# Editing a minibinder against a Lightbulbvirus protein

The starting design is a helical minibinder of 79 residues, set against the large polyvalent protein-associated domain-containing protein from Lightbulbvirus. All structures and outcomes here come from computation, and none has been checked by experiment.

Target sequence, possibly one domain of the protein: MKYNYMLLGRLQMDLDYYLGFGGRNEKHLFYSSIEEHIRETINLWKLLPVKPEWLRATKLIEYKNKALKN

Starting design: SFPELILKKAKKDLEALKLLRKQGVEVSDEEIKRAELMYKIIKKYGNKLDKEEAEKIIGGDMRYLEQLYKNMPEKLKSQ

The two are predicted to dock like this:
Amino acid sequence: MKYNYMLLGRLQMDLDYYLGFGGRNEKHLFYSSIEEHIRETINLWKLLPVKPEWLRATKLIEYKNKALKN
Amino acid sequence: SFPELILKKAKKDLEALKLLRKQGVEVSDEEIKRAELMYKIIKKYGNKLDKEEAEKIIGGDMRYLEQLYKNMPEKLKSQ
Repeated sequence: MKYNYMLLGRLQMDLDYYLGFGGRNEKHLFYSSIEEHIRETINLWKLLPVKPEWLRATKLIEYKNKALKN
Repeated sequence: SFPELILKKAKKDLEALKLLRKQGVEVSDEEIKRAELMYKIIKKYGNKLDKEEAEKIIGGDMRYLEQLYKNMPEKLKSQ
């Protein structure tokens, strides 16, 4: 389970970079596309038995909304 | 306290799943049902759980949680 929290942190970092200095370049994402990356981030989040306080559901919705902009 | 913290967290997690579904994120009925059952167990018995029991509940699958709720051990059914 500790691995899943670490992976989720990486997926979030990739999203922050993608939406910021990474200029929406999908080559910086852990997954092949922004659509897949968002889907896998949310799926991993749902898998966790205790949701992390450092990544709230409202933030996931924000990521999804901002990512779909393109 | 520990019981108050885990109860607040269980409710927050349940409401988070409901919020995601309301916003168009795929959240299955089973995922909601598990979170609801978790909240019910903790609400009813949370102040009687030690750390080990709480960890088993948090990590438990749906079948385990249903059995626990139906057959709550006597030490967890307290006045």

The binder's first helix supplies most of the interface. Its Ala16, Leu19, Leu20 and Gln23 cover a largely nonpolar patch formed by target Trp45, Ala57, Leu60 and Ile61. Earlier in that helix, Lys9, Lys12 and Asp13 face a charged target loop bearing Lys51, Glu53 and Arg56.

In the binder loop that follows, Val25 lies against target Ile42 and Lys64, and the backbone of Glu26 forms a hydrogen bond with target Lys46. Glu31 of the binder's second helix pairs with the same lysine, while Ile58 of the third rests on target Val50.

## Trial 1: Glu31Gln

Binder Glu31 lies against target Lys46 and forms a salt bridge with it. What happens when glutamine keeps the shape but removes the charge?

Result: The variant ranks lower than the starting design, which remains the current lead. It cannot be placed reliably on the target, so its contacts are unknown. The likely cost is the salt bridge, since an amide can accept a hydrogen bond from lysine but offers no opposite charge.

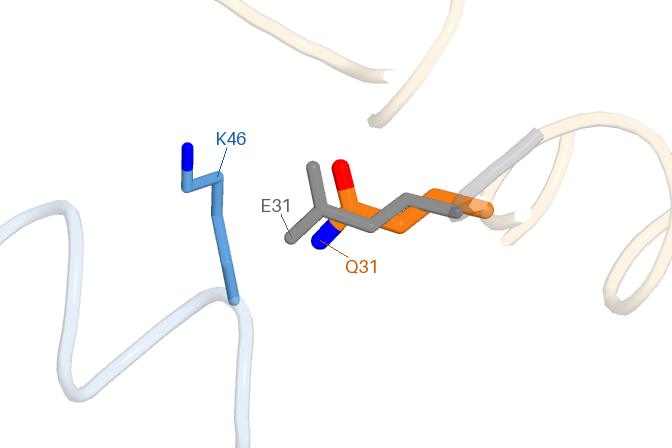
Glu31Gln beside target Lys46, with the old side chain in gray, the new one in orange and the target residue in blue. Dashes in these pictures mark polar contacts in a single prediction; the text goes by what most predictions agree on, which may be fewer bonds.

## Trial 2: Lys12Gln

Lys12, in the binder's first helix, forms a salt bridge with target Glu53 but also rests against the positive target Arg56. How does a neutral glutamine fare between them?

Result: The modelled interface improves, and Lys12Gln is carried forward. Gln12 only grazes the two target residues. Relief from repulsion by Arg56 probably outweighs the lost attraction to Glu53, which shows why a salt bridge should be judged together with its neighbors.

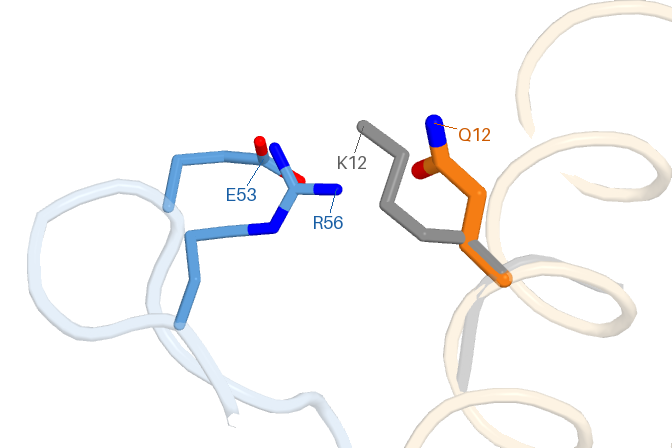
Lys12Gln with target Glu53 and Arg56.

## Trial 3: Ile58Leu

In the current lead, Ile58 of the third helix touches target Pro49 and Val50. Does it matter if leucine moves the side-chain branch one carbon outward?

Result: The ranking is essentially unchanged, and the edit is not kept. The binder shifts on the target, with the backbone of Leu58 hydrogen-bonding to target Arg56. Binder Asp13 leaves target Lys51 to pair with Arg56 and touch Ala57, while binder Lys9 loses its contacts with target Val50 and the Lys51 backbone. These gains and losses seem to cancel.

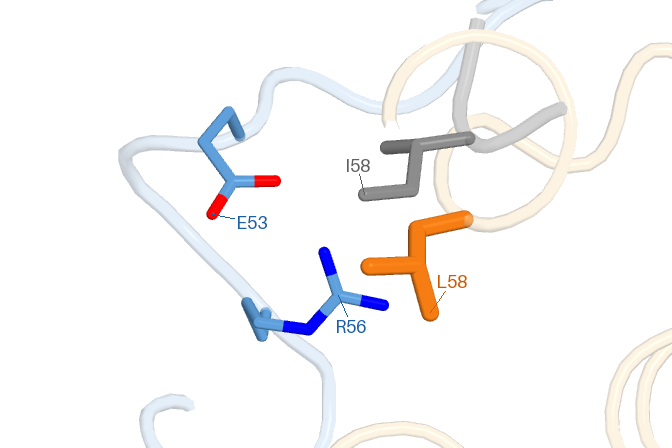
Ile58Leu with target Glu53 and Arg56, the old binder superimposed on the new pose.

## Trial 4: Lys9Trp

Binder Lys9 lies along target Val50 and Lys51, donates a hydrogen bond to the Lys51 backbone and pairs with Glu53. What does a large aromatic side chain do here?

Result: This variant is predicted to bind much more weakly, and no dependable binding arrangement emerges. Tryptophan cannot form the salt bridge, and its rigid rings probably fit poorly where a slender chain reaches the target loop.

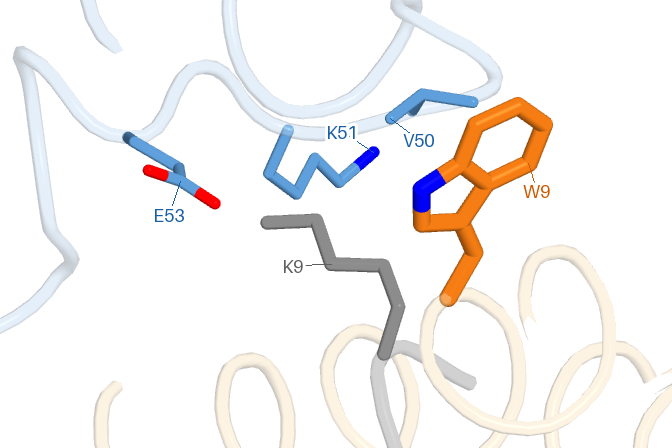
Lys9Trp with target Val50, Lys51 and Glu53.

## Trial 5: Lys9Arg

Arginine retains the positive charge of binder Lys9 but spreads it over a broad, flat tip. How does it compare at target Val50, Lys51 and Glu53?

Result: Lys9Arg scores below the current lead. Arg9 keeps the salt bridge with Glu53 but loses the backbone hydrogen bond and the packing against Val50 and Lys51. The site appears to depend on lysine's shape as well as its charge.

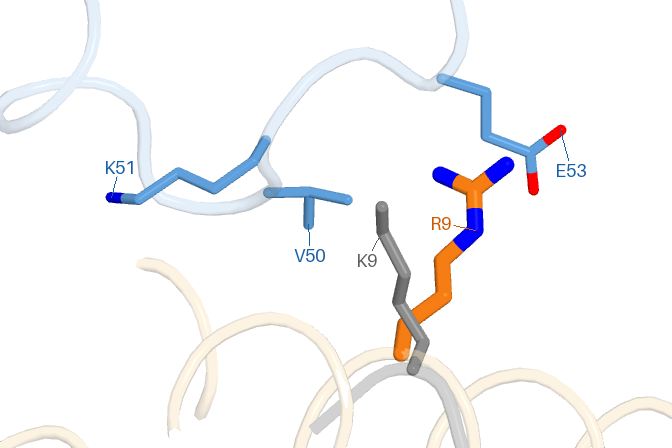
Lys9Arg beside target Val50, Lys51 and Glu53.

## Trial 6: Leu17Gln

Leu17, in the binder's first helix, rests against target Lys46. What follows when a polar glutamine of similar size takes its place?

Result: The edit is computed to be strongly unfavorable, leaving the binder's position uncertain. The contact with Lys46 hardly explains so large an effect. Leucine may also support the binder's own packing, or occupy a sheltered spot where an amide would lack hydrogen-bond partners.

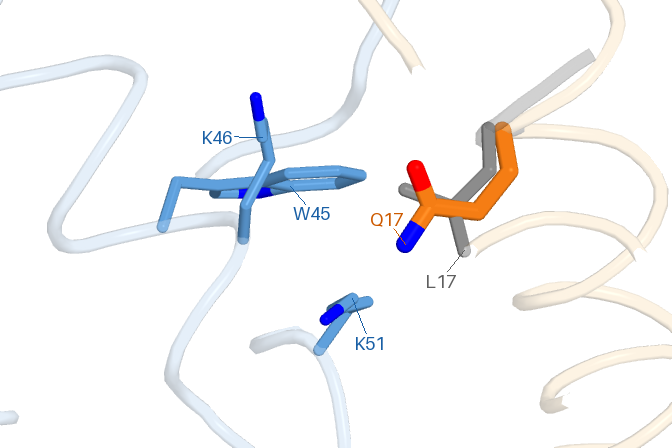
Leu17Gln with target Trp45, Lys46 and Lys51.

## Trial 7: Asp13Ser

Binder Asp13 touches target Lys51 and hydrogen-bonds to its backbone. What is the effect of a smaller, uncharged serine that can also form hydrogen bonds?

Result: The modelled interface deteriorates. Ser13 bonds to the backbone of target Pro49 instead. Binder Lys9 also loses its hydrogen bond to target Lys51, and binder Leu19 its contact with target Ile61, suggesting that aspartate helps seat the whole first helix.

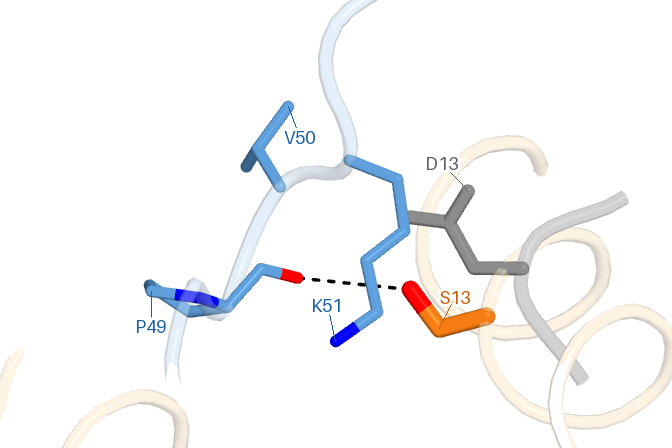
Asp13Ser with target Pro49, Val50 and Lys51.

## Trial 8: Val25Glu

Val25, in the loop after the binder's first helix, contacts target Ile42 and Lys64. How does glutamate fare beside one nonpolar and one positive neighbor?

Result: The variant ranks far lower, with no trustworthy placement on the target. A plausible reason is that a carboxylate must shed water to sit beside Ile42, at a cost that any attraction to Lys64 fails to repay.

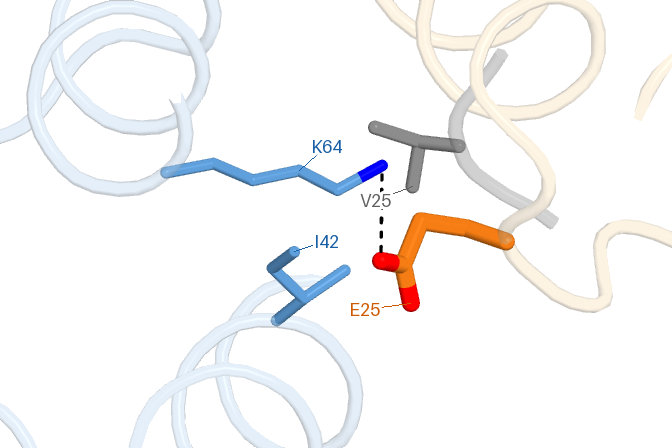
Val25Glu with target Ile42 and Lys64.

## Trial 9: Leu20Tyr

Binder Leu20 sits among target Trp45, Ala57, Leu60 and Ile61. How does this nonpolar patch respond to the larger surface of tyrosine?

Result: Predicted binding is much weaker, and the variant's contacts cannot be assigned with confidence. Leucine probably fills the available space already, so a long, flat ring with a polar tip may push the two proteins apart.

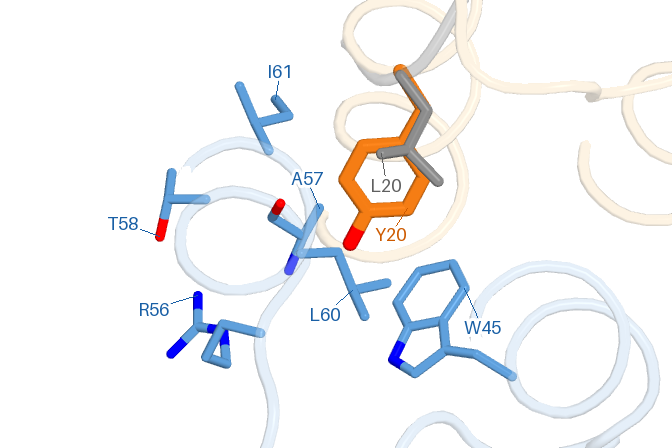
Leu20Tyr, overlaid on the earlier design's pose, with target Trp45, Arg56, Ala57, Thr58, Leu60 and Ile61.

## Trial 10: Val27Leu

Val27, in the binder loop, makes only glancing contact with target Lys46. What difference does leucine, one carbon larger, make?

Result: Val27Leu scores far below the current lead and yields no reliable model of the complex. The target contacts do not explain this. Valine may help shape the loop that presents binder Val25 and Glu26.

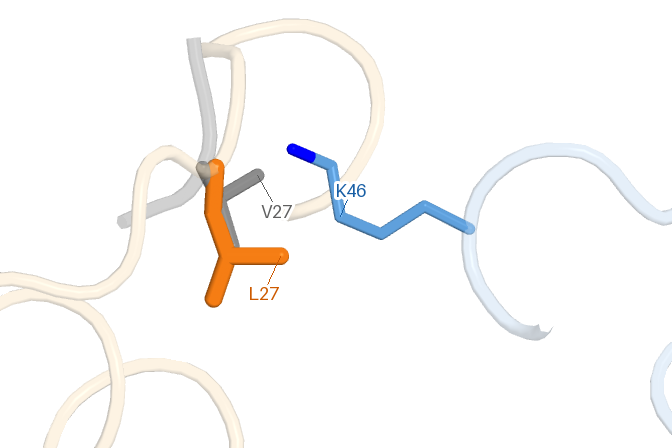
Val27Leu near target Lys46.

## Trial 11: Glu31Gln

With Lys12Gln in place, binder Glu31 still packs against target Lys46 and pairs with its charge. How does glutamine fare in this background?

Result: The design ranks far lower, a steeper fall than in trial 1, and again its placement is uncertain. Seeing the same direction in two backgrounds strengthens the inference that the negative charge matters.

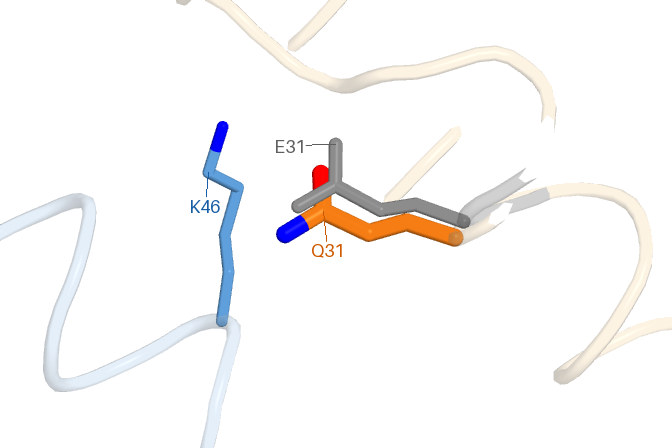
Glu31Gln, overlaid on the earlier design's pose, with target Lys46.

## Trial 12: Glu31Ile

Binder Glu31 meets target Lys46 through both packing and charge. What happens with isoleucine, which could lie against the lysine's hydrocarbon stem?

Result: The substitution is computed to be highly unfavorable, and no well-defined complex results. Nonpolar contact apparently cannot replace the salt bridge, though isoleucine's branching near the backbone could also suit this helix less well.

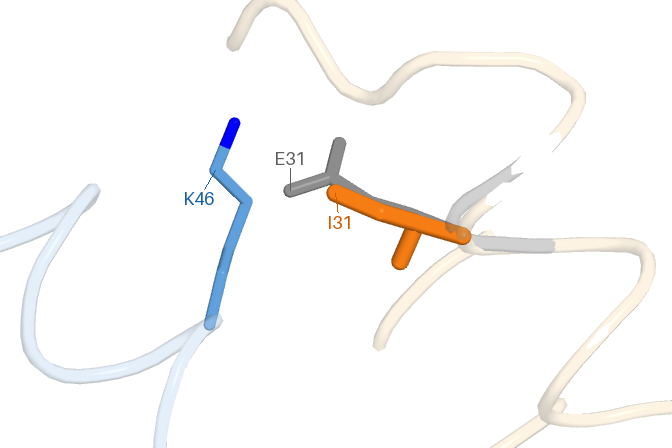
Glu31Ile beside target Lys46, with the variant superimposed on the earlier design's pose.

## Trial 13: Glu31Met

Methionine is flexible, unbranched and comfortable in helices. How does it perform in place of binder Glu31, opposite target Lys46?

Result: It too scores far below the current lead, without a dependable position on the target. Glutamine, isoleucine and methionine differ in shape and polarity but all lack a negative charge, making the lost salt bridge the simplest shared explanation.

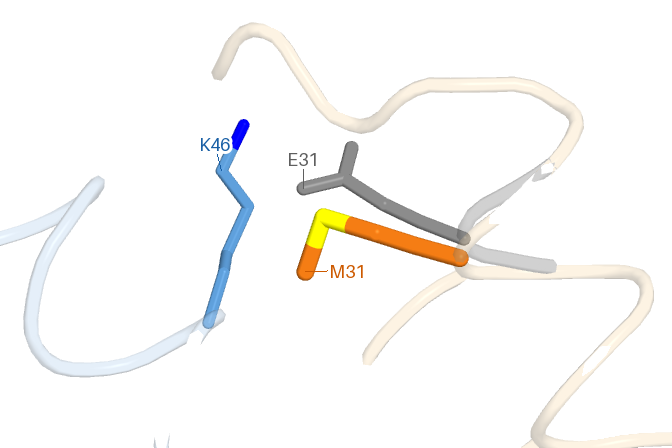
Glu31Met, placed on the earlier design's pose, with target Lys46.

## Trial 14: Gly59Arg

Gly59, in the binder's third helix, has no consistent contact with the target. What comes of adding a long, positive arginine there?

Result: The modelled interface improves greatly, and Gly59Arg joins Lys12Gln in the current lead. Arg59 itself only brushes target Pro49. The main change is at binder Arg34, which now packs against Pro49 and hydrogen-bonds to the backbone of target Lys46 and Leu47. Meanwhile, binder Val25 loses contact with target Ile42, and binder Ile58 with Pro49.

The benefit therefore looks indirect. Replacing a flexible glycine may steady the third helix or adjust its packing so that Arg34, on the second, reaches the target.

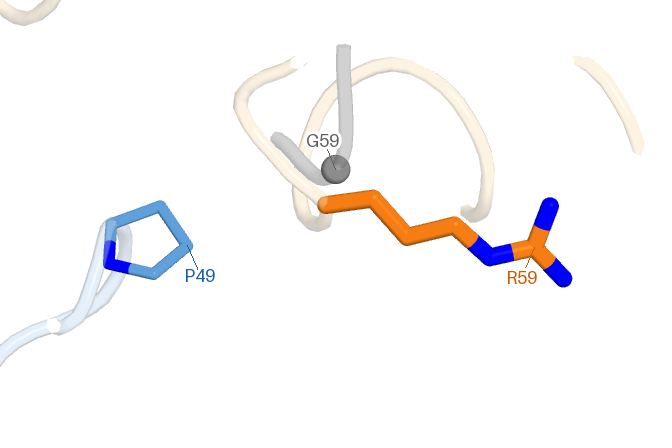
Gly59Arg near target Pro49.

## Trial 15: Ile58Leu

Binder Ile58 now touches only target Val50 and has arginine as its neighbor. What does leucine do in this setting?

Result: The variant is predicted to bind more tightly, and Ile58Leu is carried forward. Leu58 rests on the same Val50, so the contacts alone do not explain the gain. Leucine may fit better in the arrangement that accompanies Arg59. The same edit makes little difference to the ranking in trial 3, so its value depends on the surrounding sequence.

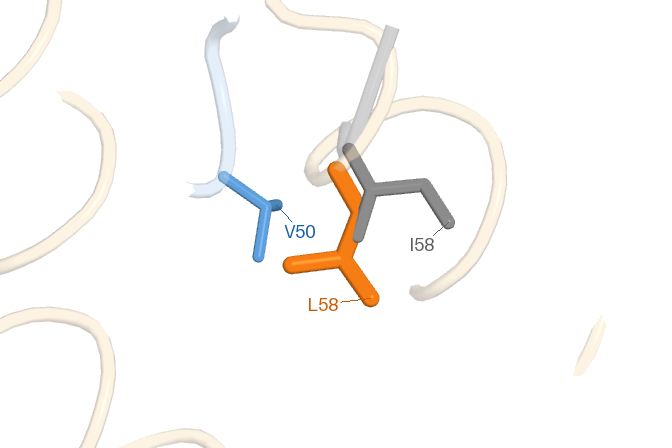
Ile58Leu with target Val50.

## Trial 16: Arg34Glu

Binder Arg34 now hydrogen-bonds to the backbone of target Lys46, Leu47 and Leu48 and lies against Pro49, but it is also near the positive target Lys51. What does reversing its charge do?

Result: The modelled interface deteriorates sharply. Glu34 makes no lasting target contact. Binder Leu17, Met38 and Leu58 lose their contacts with target Trp45, Pro49 and Val50 respectively, although binder Val25 gains one with target Lys64.

Arginine can donate hydrogen bonds to the carbonyls exposed where a target helix ends, and glutamate cannot. Those bonds appear to be worth much more than relief from the nearby like charge.

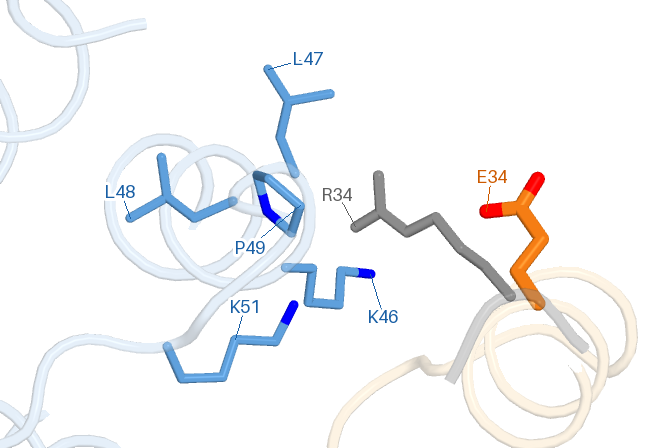
Arg34Glu with target Lys46, Leu47, Leu48, Pro49 and Lys51.

## Trial 17: Val25Asp

In the current lead, Val25 rests on target Ile42, with target Lys64 nearby. How does a short, acidic aspartate compare?

Result: Val25Asp ranks far lower. Asp25 does form a salt bridge with Lys64, but the Ile42 contact disappears. Binder Glu31 also loses its salt bridge with target Lys46, and binder Leu20 its contact with target Ala57. Together with Val25Glu, this suggests that a small nonpolar residue serves here better than an acid.

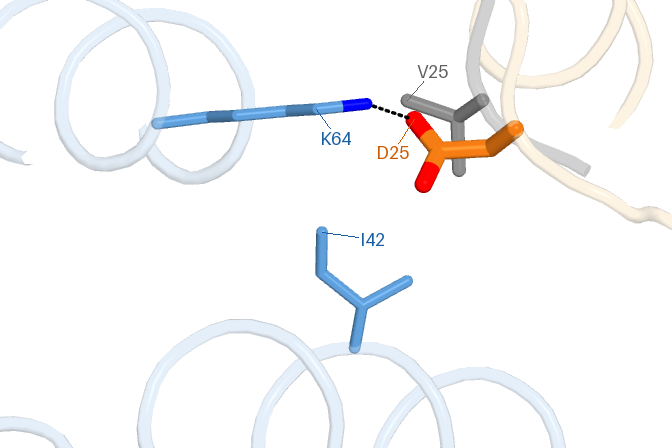
Val25Asp with target Ile42 and Lys64.

## Trial 18: Lys9Arg

Binder Lys9 now packs against target Val50 and Glu53, pairs with Glu53 and bonds to the Lys51 backbone. How does arginine fare with the third helix edited?

Result: The edit is computed to be strongly unfavorable and is not kept. Arg9 retains the backbone bond and the Glu53 contacts, but leaves Val50 and comes close to the positive target Arg56, which gains a salt bridge with binder Asp13. Both arginine trials lose the Val50 packing, a likely common cause, and repulsion may add to the cost here.

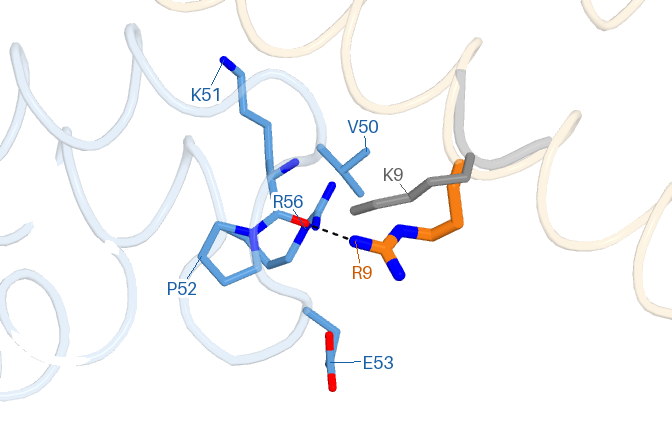
Lys9Arg with target Val50, Lys51, Pro52, Glu53 and Arg56.

## The final design

The best design overall comes from trial 15 and carries Lys12Gln, Ile58Leu and Gly59Arg. It ranks far higher than the start, and its interface is predicted with confidence.

Final sequence: SFPELILKKAKQDLEALKLLRKQGVEVSDEEIKRAELMYKIIKKYGNKLDKEEAEKILRGDMRYLEQLYKNMPEKLKSQ

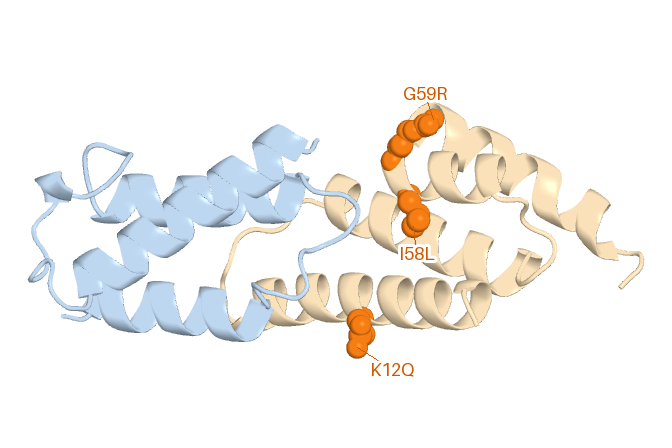
The final complex, with the target in pale blue, the binder in pale orange and the side chains changed by Lys12Gln, Ile58Leu and Gly59Arg as orange spheres.

## What this target wants from a binder

The predictions favor compact nonpolar side chains against the target's helices. Binder Leu20 covers target Trp45, Ala57 and Ile61, with binder Leu17 beside it on Trp45 and binder Val25 on target Ile42. Binder Ala16, Leu19, Gln23, Met38 and the Glu26 backbone also make contact, though no trial varies them.

Around this patch, the models favor precise polar partners. Binder Glu31 supplies a negative charge for target Lys46, and binder Arg34 donates hydrogen bonds to the target backbone from Lys46 to Leu48. Binder Lys9 and Asp13 hold the backbone of target Lys51, with Lys9 also pairing with target Glu53. Neutral glutamine is preferred to lysine at binder position 12, and the third helix does best with Arg59 and, in its presence, Leu58 against target Val50.

On the binder, the predictions argue against bulkier residues at positions 9, 20 and 27, serine at 13, glutamine at 17, acids at 25 and 34, and loss of the charge at 31. A new salt bridge is not expected to help if it displaces the packing and hydrogen bonds already there.